# Shaping a minibinder against a virion component

The target is a virion component, or possibly one domain of it: MILKRTEVENENVIVFKDGNMYIKATDYLGEPTEFTPNVELALSFPNTINFKNSRRVLLLVDKGYKPINLTKKTIYEIHEEDA

The starting design is a 94-residue minibinder: RLRLRLPAGVRLLEAKRLPLEDGDGRPVAAFRITFTSDRDPRPRDLYVWLERDGSTYSVVAYLADEGDDPVYEAPIDVESDEAAIDAAVAAAAQ

In silico complex, binder last:
Amino acid sequence: MILKRTEVENENVIVFKDGNMYIKATDYLGEPTEFTPNVELALSFPNTINFKNSRRVLLLVDKGYKPINLTKKTIYEIHEEDA
Amino acid sequence: RLRLRLPAGVRLLEAKRLPLEDGDGRPVAAFRITFTSDRDPRPRDLYVWLERDGSTYSVVAYLADEGDDPVYEAPIDVESDEAAIDAAVAAAAQ
């Protein structure tokens, strides 16, 4: 017997753009070292008032990079089979 | 324009509000404070994030060239953004 169900997970994040590219990596001072056209590979930060993560976000904003708010949806289709 | 009082022995070089918005498009209270002190004449950049709930501020501050641990993180009961920032600068300058 196969059981099918769907579970959805939402995560709100900030990513950073420079033109048509997303920042993929920075050094510890917030200077970008890699870029990607693929938003799935972009460096992302929780979009919460999470004081632990704010340093890098503030550094990037101060350098003039554009923060973009995203919602990442992960859809799990679960198929359970009898052994 | 920010009017900071700053502790003795601290000199302000620049105070800048950062162009950061929340999910509703409202400005976030986030700042870069560049200062020198008698203990360290090198300019230091302090990044400050504030959130106000009534008369209480939640304040987090980071030195740009140090790790991701804040140099100041506290709720404080102060009257203004400027007072909250002054507290963060005082902590960073010690």

The site on the target centres on a helical stretch from Lys52 to Asp62. Just before it lies a loop running from Pro46 to Phe51, and nearby are strand residues including Pro67 and Asn69. The binder approaches with a set of strands and their connecting loops.

Nothing here is measured in a laboratory: the structures and all effects on binding come from a model. Each trial alters the template, meaning the best design so far, and is compared with it. The residues being changed always belong to the binder.

## Trial 1

What follows from changing Val48 to Ile and Asp65 to Leu?

Prediction: The pair is tolerated, and the template stays as it is. Position 48, in the third strand, only grazes target Leu58 as either valine or isoleucine. Loop position 65 likewise brushes target Leu29, whether charged or hydrophobic. Adding greasy surface probably achieves little when it comes no closer to the target.

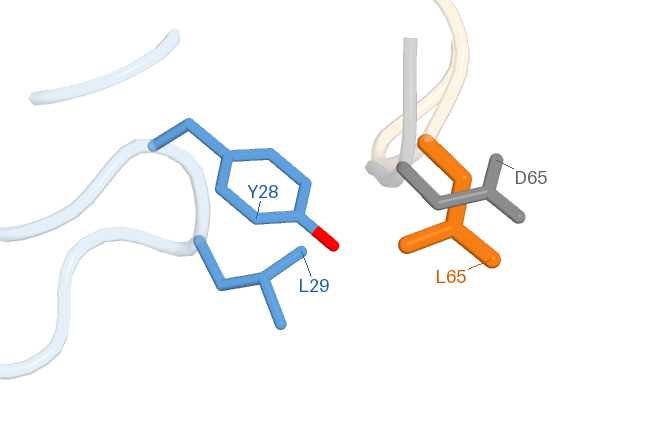
Asp65 to Leu near target Tyr28 and Leu29, with the old side chain gray, the new one orange and the target's residues blue. Each close-up shows one of several predicted models, with close polar atoms joined by dashes; the text goes by what most predictions agree on, which may be fewer bonds.

## Trial 2

Does it matter if Gly23, in a binder loop, changes to Ala?

Prediction: The score is essentially level, so the change is not kept. Glycine has only a glancing contact with target Asn69, and alanine adds an equally faint one with target Asn47. The loop appears to have room for a methyl group but little use for it.

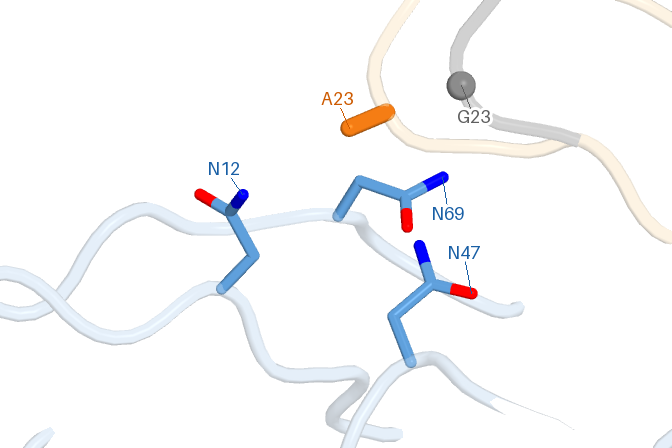
Gly23 to Ala, with target Asn12, Asn47 and Asn69.

## Trial 3

How does the design respond to Lys16 to Asn together with Glu73 to Thr?

Prediction: It binds more weakly, and the template stands. Lys16, in the first strand, forms a salt bridge with target Asp62, which the shorter, neutral asparagine cannot replace. Position 73, in the fifth strand, has no lasting contact with the target before or after. The lost charge pair is the likelier cause, although the two changes are not tested apart.

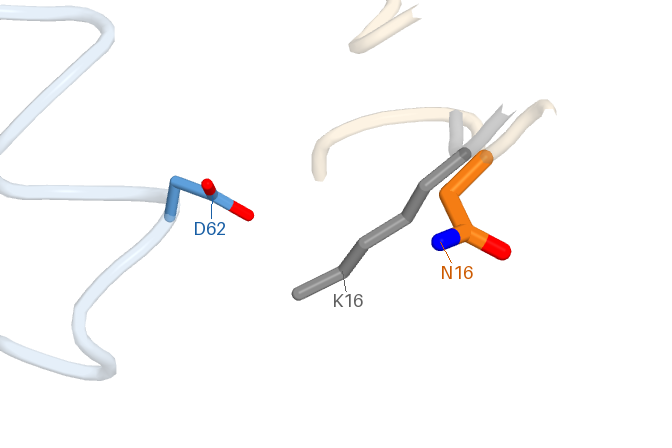
Lys16 to Asn, with target Asp62.

## Trial 4

What happens with Arg32 to Tyr and Asp65 to Glu?

Prediction: The combination is severely damaging and is discarded. In the template, Arg32 extends from the second strand to lie against target Asp62 and form a salt bridge, while Asp65 just skims target Leu29. The model cannot place the variant reliably, so there are no new contacts to read. Losing the arginine is the natural suspect, but this pair alone cannot establish that.

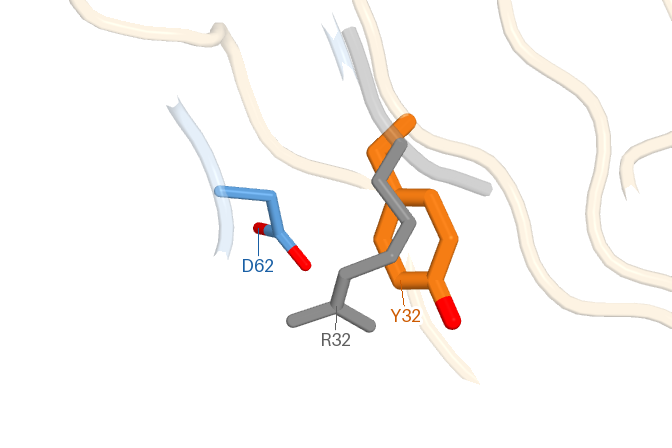
Arg32 to Tyr, with target Asp62.

## Trial 5

What is the effect of Tyr47 to Phe, which removes a hydroxyl group from the third strand?

Prediction: The change is tolerated, with no gain that would replace the template. Tyrosine rests against target Leu58, Leu59 and Asp62 and hydrogen-bonds to that aspartate. Phenylalanine gives up the hydrogen bond but preserves the packing, suggesting that the ring matters more than its hydroxyl.

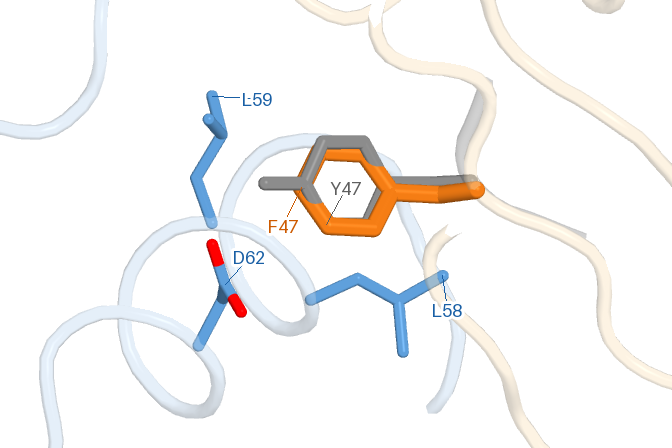
Tyr47 to Phe, with target Leu58, Leu59 and Asp62.

## Trial 6

And what if Tyr47 changes to Trp?

Prediction: This design is inferior by the score and is set aside. Tryptophan retains the packing and the hydrogen bond to target Asp62, and it also reaches target Arg55. Binder Tyr62 gains contact with target Leu58 as well. These contacts do not explain the decline. The larger ring may fit less comfortably, and a broader footprint evidently need not improve a design.

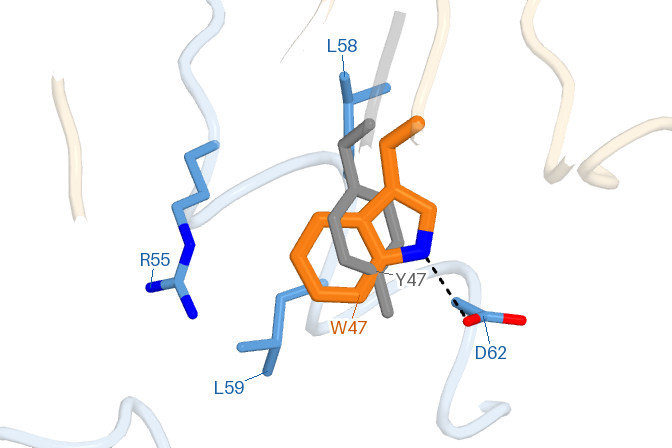
Tyr47 to Trp, with target Arg55, Leu58, Leu59 and Asp62.

## Trial 7

Where does Arg32 to Ala, combined with Tyr47 to Trp, leave the design?

Prediction: It binds far more weakly and is dropped. Both positions normally contact target Asp62, but no dependable binding arrangement emerges for this variant. Tryptophan alone costs less, so the further decline points to removal of the arginine and its salt bridge, at least alongside the larger ring.

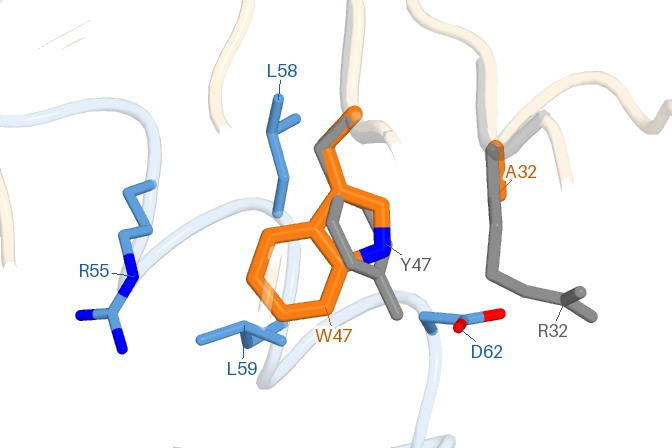
Tyr47 to Trp and Arg32 to Ala, overlaid on the template's pose, with target Arg55, Leu58, Leu59 and Asp62.

## Trial 8

What does Arg32 to Tyr do by itself?

Prediction: It is severely damaging, and the template keeps its arginine. Once more the model finds no trustworthy placement for the binder. This single change is enough to produce the kind of loss seen in trial 4. Tyrosine offers bulk and a hydrogen-bond donor but no positive charge, which suggests that pairing with target Asp62 is central to this position's role.

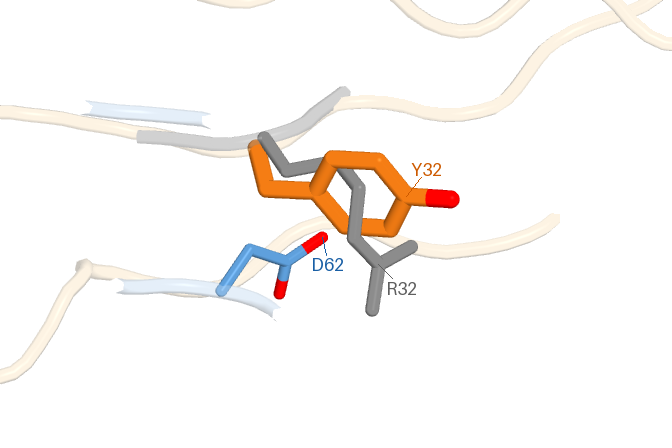
Arg32 to Tyr, overlaid on the template's pose, with target Asp62.

## Trial 9

How do Val60 to Ala and Tyr62 to His, both in the fourth strand, affect the design?

Prediction: Together they are strongly advantageous, and this variant becomes the template. Val60 scarcely reaches target Ser54, whereas Ala60 sits against target Ile49. Tyr62 hydrogen-bonds to target Ser54 and packs against it and Arg55. His62 keeps the Arg55 contact but directs its hydrogen bond to the backbone of target Phe51.

Other binder residues benefit too. Ala30 meets target Leu58, while Glu51 gains packing against target Thr48 and a hydrogen bond to the backbone of target Ile49. The two smaller side chains plausibly let the strands settle closer to the target's loop, though neither change can be credited alone.

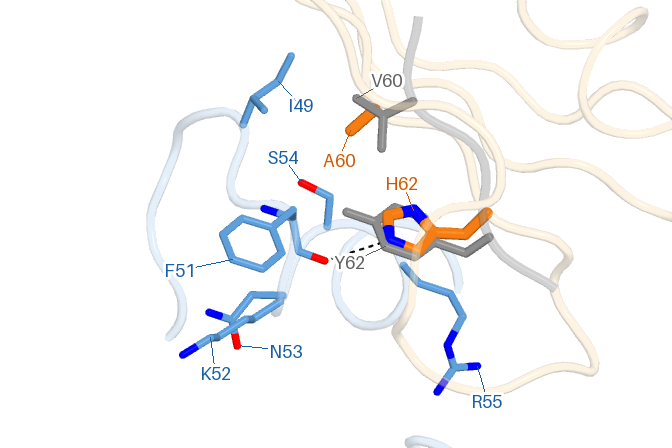
Tyr62 to His and Val60 to Ala, with target Ile49 and Phe51 through Arg55.

## Trial 10

On this template, what comes of Arg32 to Asp with Tyr47 to Met?

Prediction: The variant is far inferior by the score, and neither change survives. Its position on the target is too uncertain to assign contacts. Aspartate would put a negative charge where arginine pairs with target Asp62, and methionine replaces the ring over target Leu58 and Leu59 with a flexible chain. Charge repulsion is a reasonable explanation, but methionine's share is unknown.

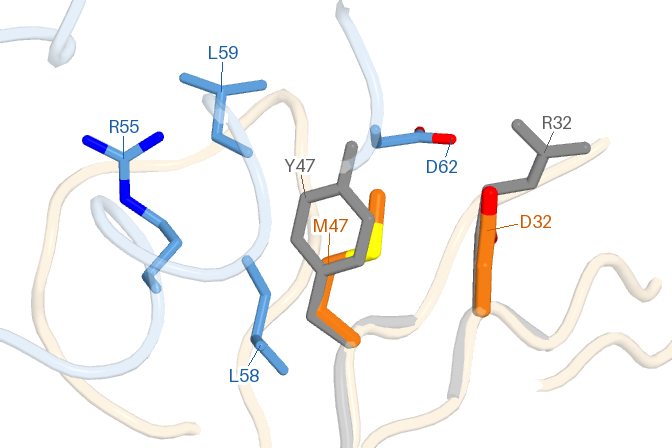
Tyr47 to Met and Arg32 to Asp, overlaid on the template's pose, with target Arg55, Leu58, Leu59 and Asp62.

## Trial 11

What about Tyr47 to Ala and Glu51 to Val, both in the third strand?

Prediction: Binding is much weaker, so the template is retained. The model gives no reliable arrangement for this complex. Alanine lacks the ring that covers target Leu58 and Leu59, and valine's side chain cannot hydrogen-bond to target Thr48 and the Ile49 backbone as glutamate does. Either loss, or both, could be responsible.

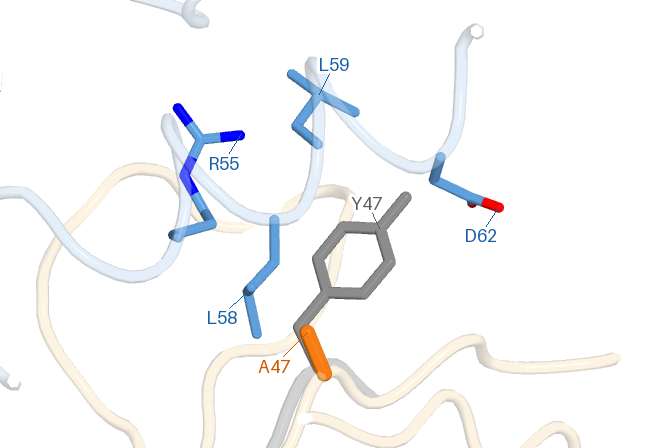
Tyr47 to Ala, overlaid on the template's pose, with target Arg55, Leu58, Leu59 and Asp62.

## Trial 12

How does Gly23 to Ala fare now that the template carries Ala60 and His62?

Prediction: It is again tolerated without being adopted. As before, glycine grazes target Asn69, and alanine grazes both Asn47 and Asn69. The same result on two templates suggests that this side chain is peripheral to the interface.

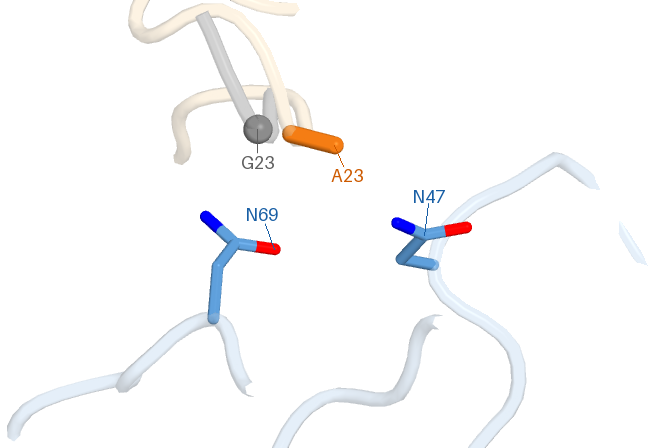
Gly23 to Ala, with target Asn47 and Asn69.

## Trial 13

What results from Ser58 to Ala and Glu73 to Ile?

Prediction: The effect is neutral, leaving the template in place. In the fourth strand, Ala58 packs against target Ile49, which serine only brushes. Glu73 lies against target Phe51 in this template, and isoleucine does the same. A backbone hydrogen bond to target Arg55 passes from binder Glu66 to Gly67. These more hydrophobic side chains seem to suit their neighbours, yet bring no clear net gain.

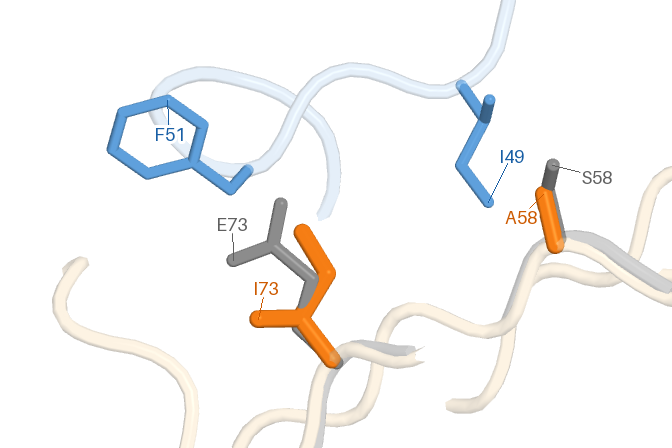
Ser58 to Ala and Glu73 to Ile, with target Ile49 and Phe51.

## Trial 14

What does the single change Glu51 to His do?

Prediction: It is highly damaging and is rejected. Histidine still touches target Ile49, but it loses glutamate's contact with target Thr48 and the hydrogen bonds to Thr48 and the Ile49 backbone. The disturbance spreads: binder Trp49 leaves target Thr48, and binder His62 and Glu73 both lose their hold on target Phe51. Glutamate's carboxylate therefore appears to secure the loop for its neighbours, a role that valine in trial 11 would also be unable to fill.

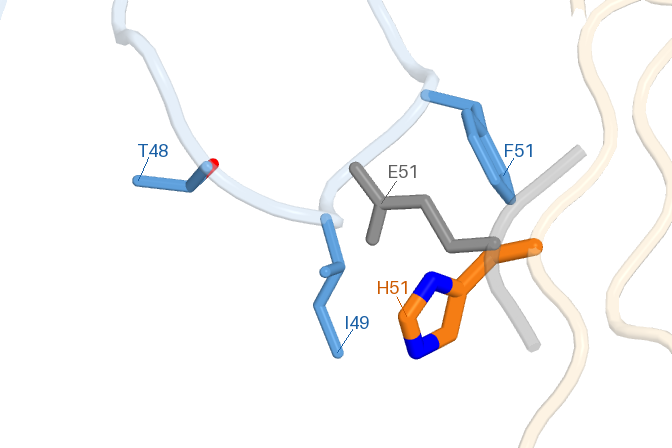
Glu51 to His, with target Thr48, Ile49 and Phe51.

## Trial 15

How does the complex respond to Glu21 to Leu and Ala30 to Arg?

Prediction: The design binds much more weakly, and both changes are dropped. Glu21, in a loop, hydrogen-bonds through its backbone to target Asn69, whereas leucine packs against target Lys52 and Pro67. In the second strand, Arg30 keeps alanine's contact with target Leu58 and adds a hydrogen bond to target Asn53.

The binder also shifts on the target. Its Asp22 trades a backbone hydrogen bond with target Asn69 for one with Lys52, its Trp49 moves from target Thr48 to Asn53, and its Leu20 leaves target Pro67. Binder Lys16 gains a hydrogen bond to the backbone of target Asp62. A long arginine in alanine's space may force this less favorable arrangement, but the leucine could contribute too.

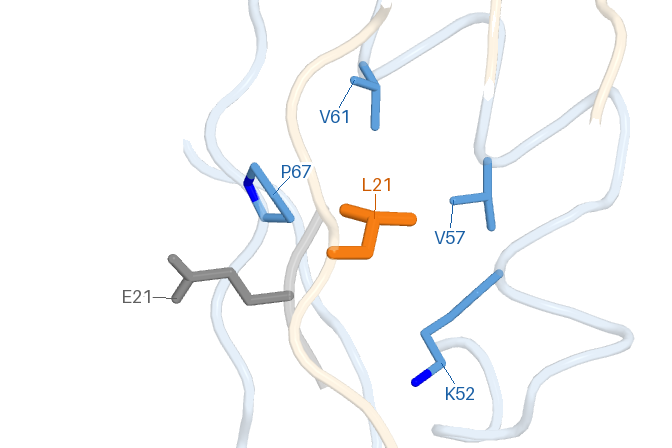
Glu21 to Leu, with target Lys52, Val57, Val61 and Pro67.

## Trial 16

What is the outcome of Glu73 to Tyr in the fifth strand?

Prediction: The variant is superior by the score and becomes the template. Glutamate packs only against target Phe51. Tyrosine spans target Ile49, Asn50 and Phe51 and hydrogen-bonds to the Phe51 backbone. Elsewhere, binder His62 meets target Ser54, binder Asp68 meets target Lys52, and the backbone hydrogen bond to target Arg55 moves from binder Glu66 to Gly67.

That last exchange also occurs in the neutral trial 13, where Ile73 reaches only Phe51. The advantage thus probably lies in tyrosine's broad ring and its ability to hydrogen-bond.

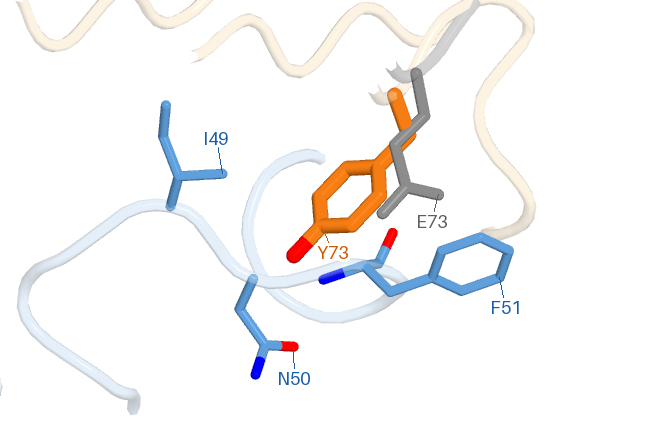
Glu73 to Tyr, with target Ile49, Asn50 and Phe51.

## The final design

The best design overall carries Val60 to Ala, Tyr62 to His and Glu73 to Tyr: RLRLRLPAGVRLLEAKRLPLEDGDGRPVAAFRITFTSDRDPRPRDLYVWLERDGSTYSVAAHLADEGDDPVYYAPIDVESDEAAIDAAVAAAAQ

It is predicted to bind far more tightly than the starting design, and the model is confident in its interface.

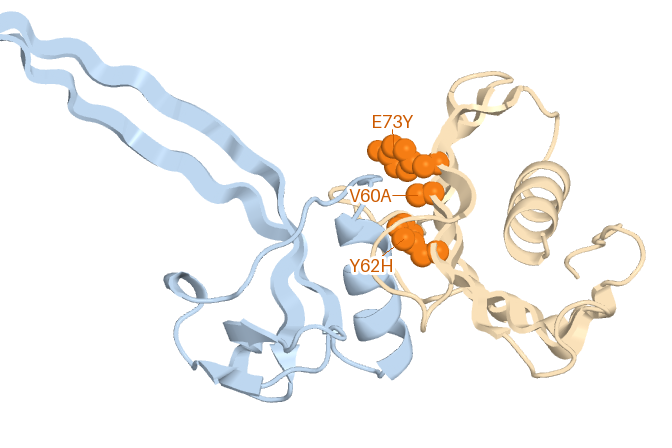
The whole final complex, with the target pale blue, the binder pale orange and the side chains that differ from the start as orange spheres.

## What this target wants from a binder

Along the target's helix, the predictions favor positive charge beside Asp62, supplied by binder Arg32 and probably supported by Lys16. Over target Leu58 and Leu59 they favor tyrosine or phenylalanine at binder position 47. Binder Leu18 and Trp49 add packing, and Asp68 and Asp69 pair with the target's Arg55, Arg56 and Lys52, though these binder positions are never varied.

At the target's loop from Thr48 to Phe51, they favor close packing combined with hydrogen bonds to the backbone. The binder provides these through Glu51, the compact pair Ala60 and His62, and Tyr73.

The predictions argue against replacing binder Arg32 or Glu51, enlarging position 47 to tryptophan, or combining Leu21 with Arg30. Extra hydrophobic character at binder positions 23, 48 and 65, which hardly reach the target, offers no predicted benefit.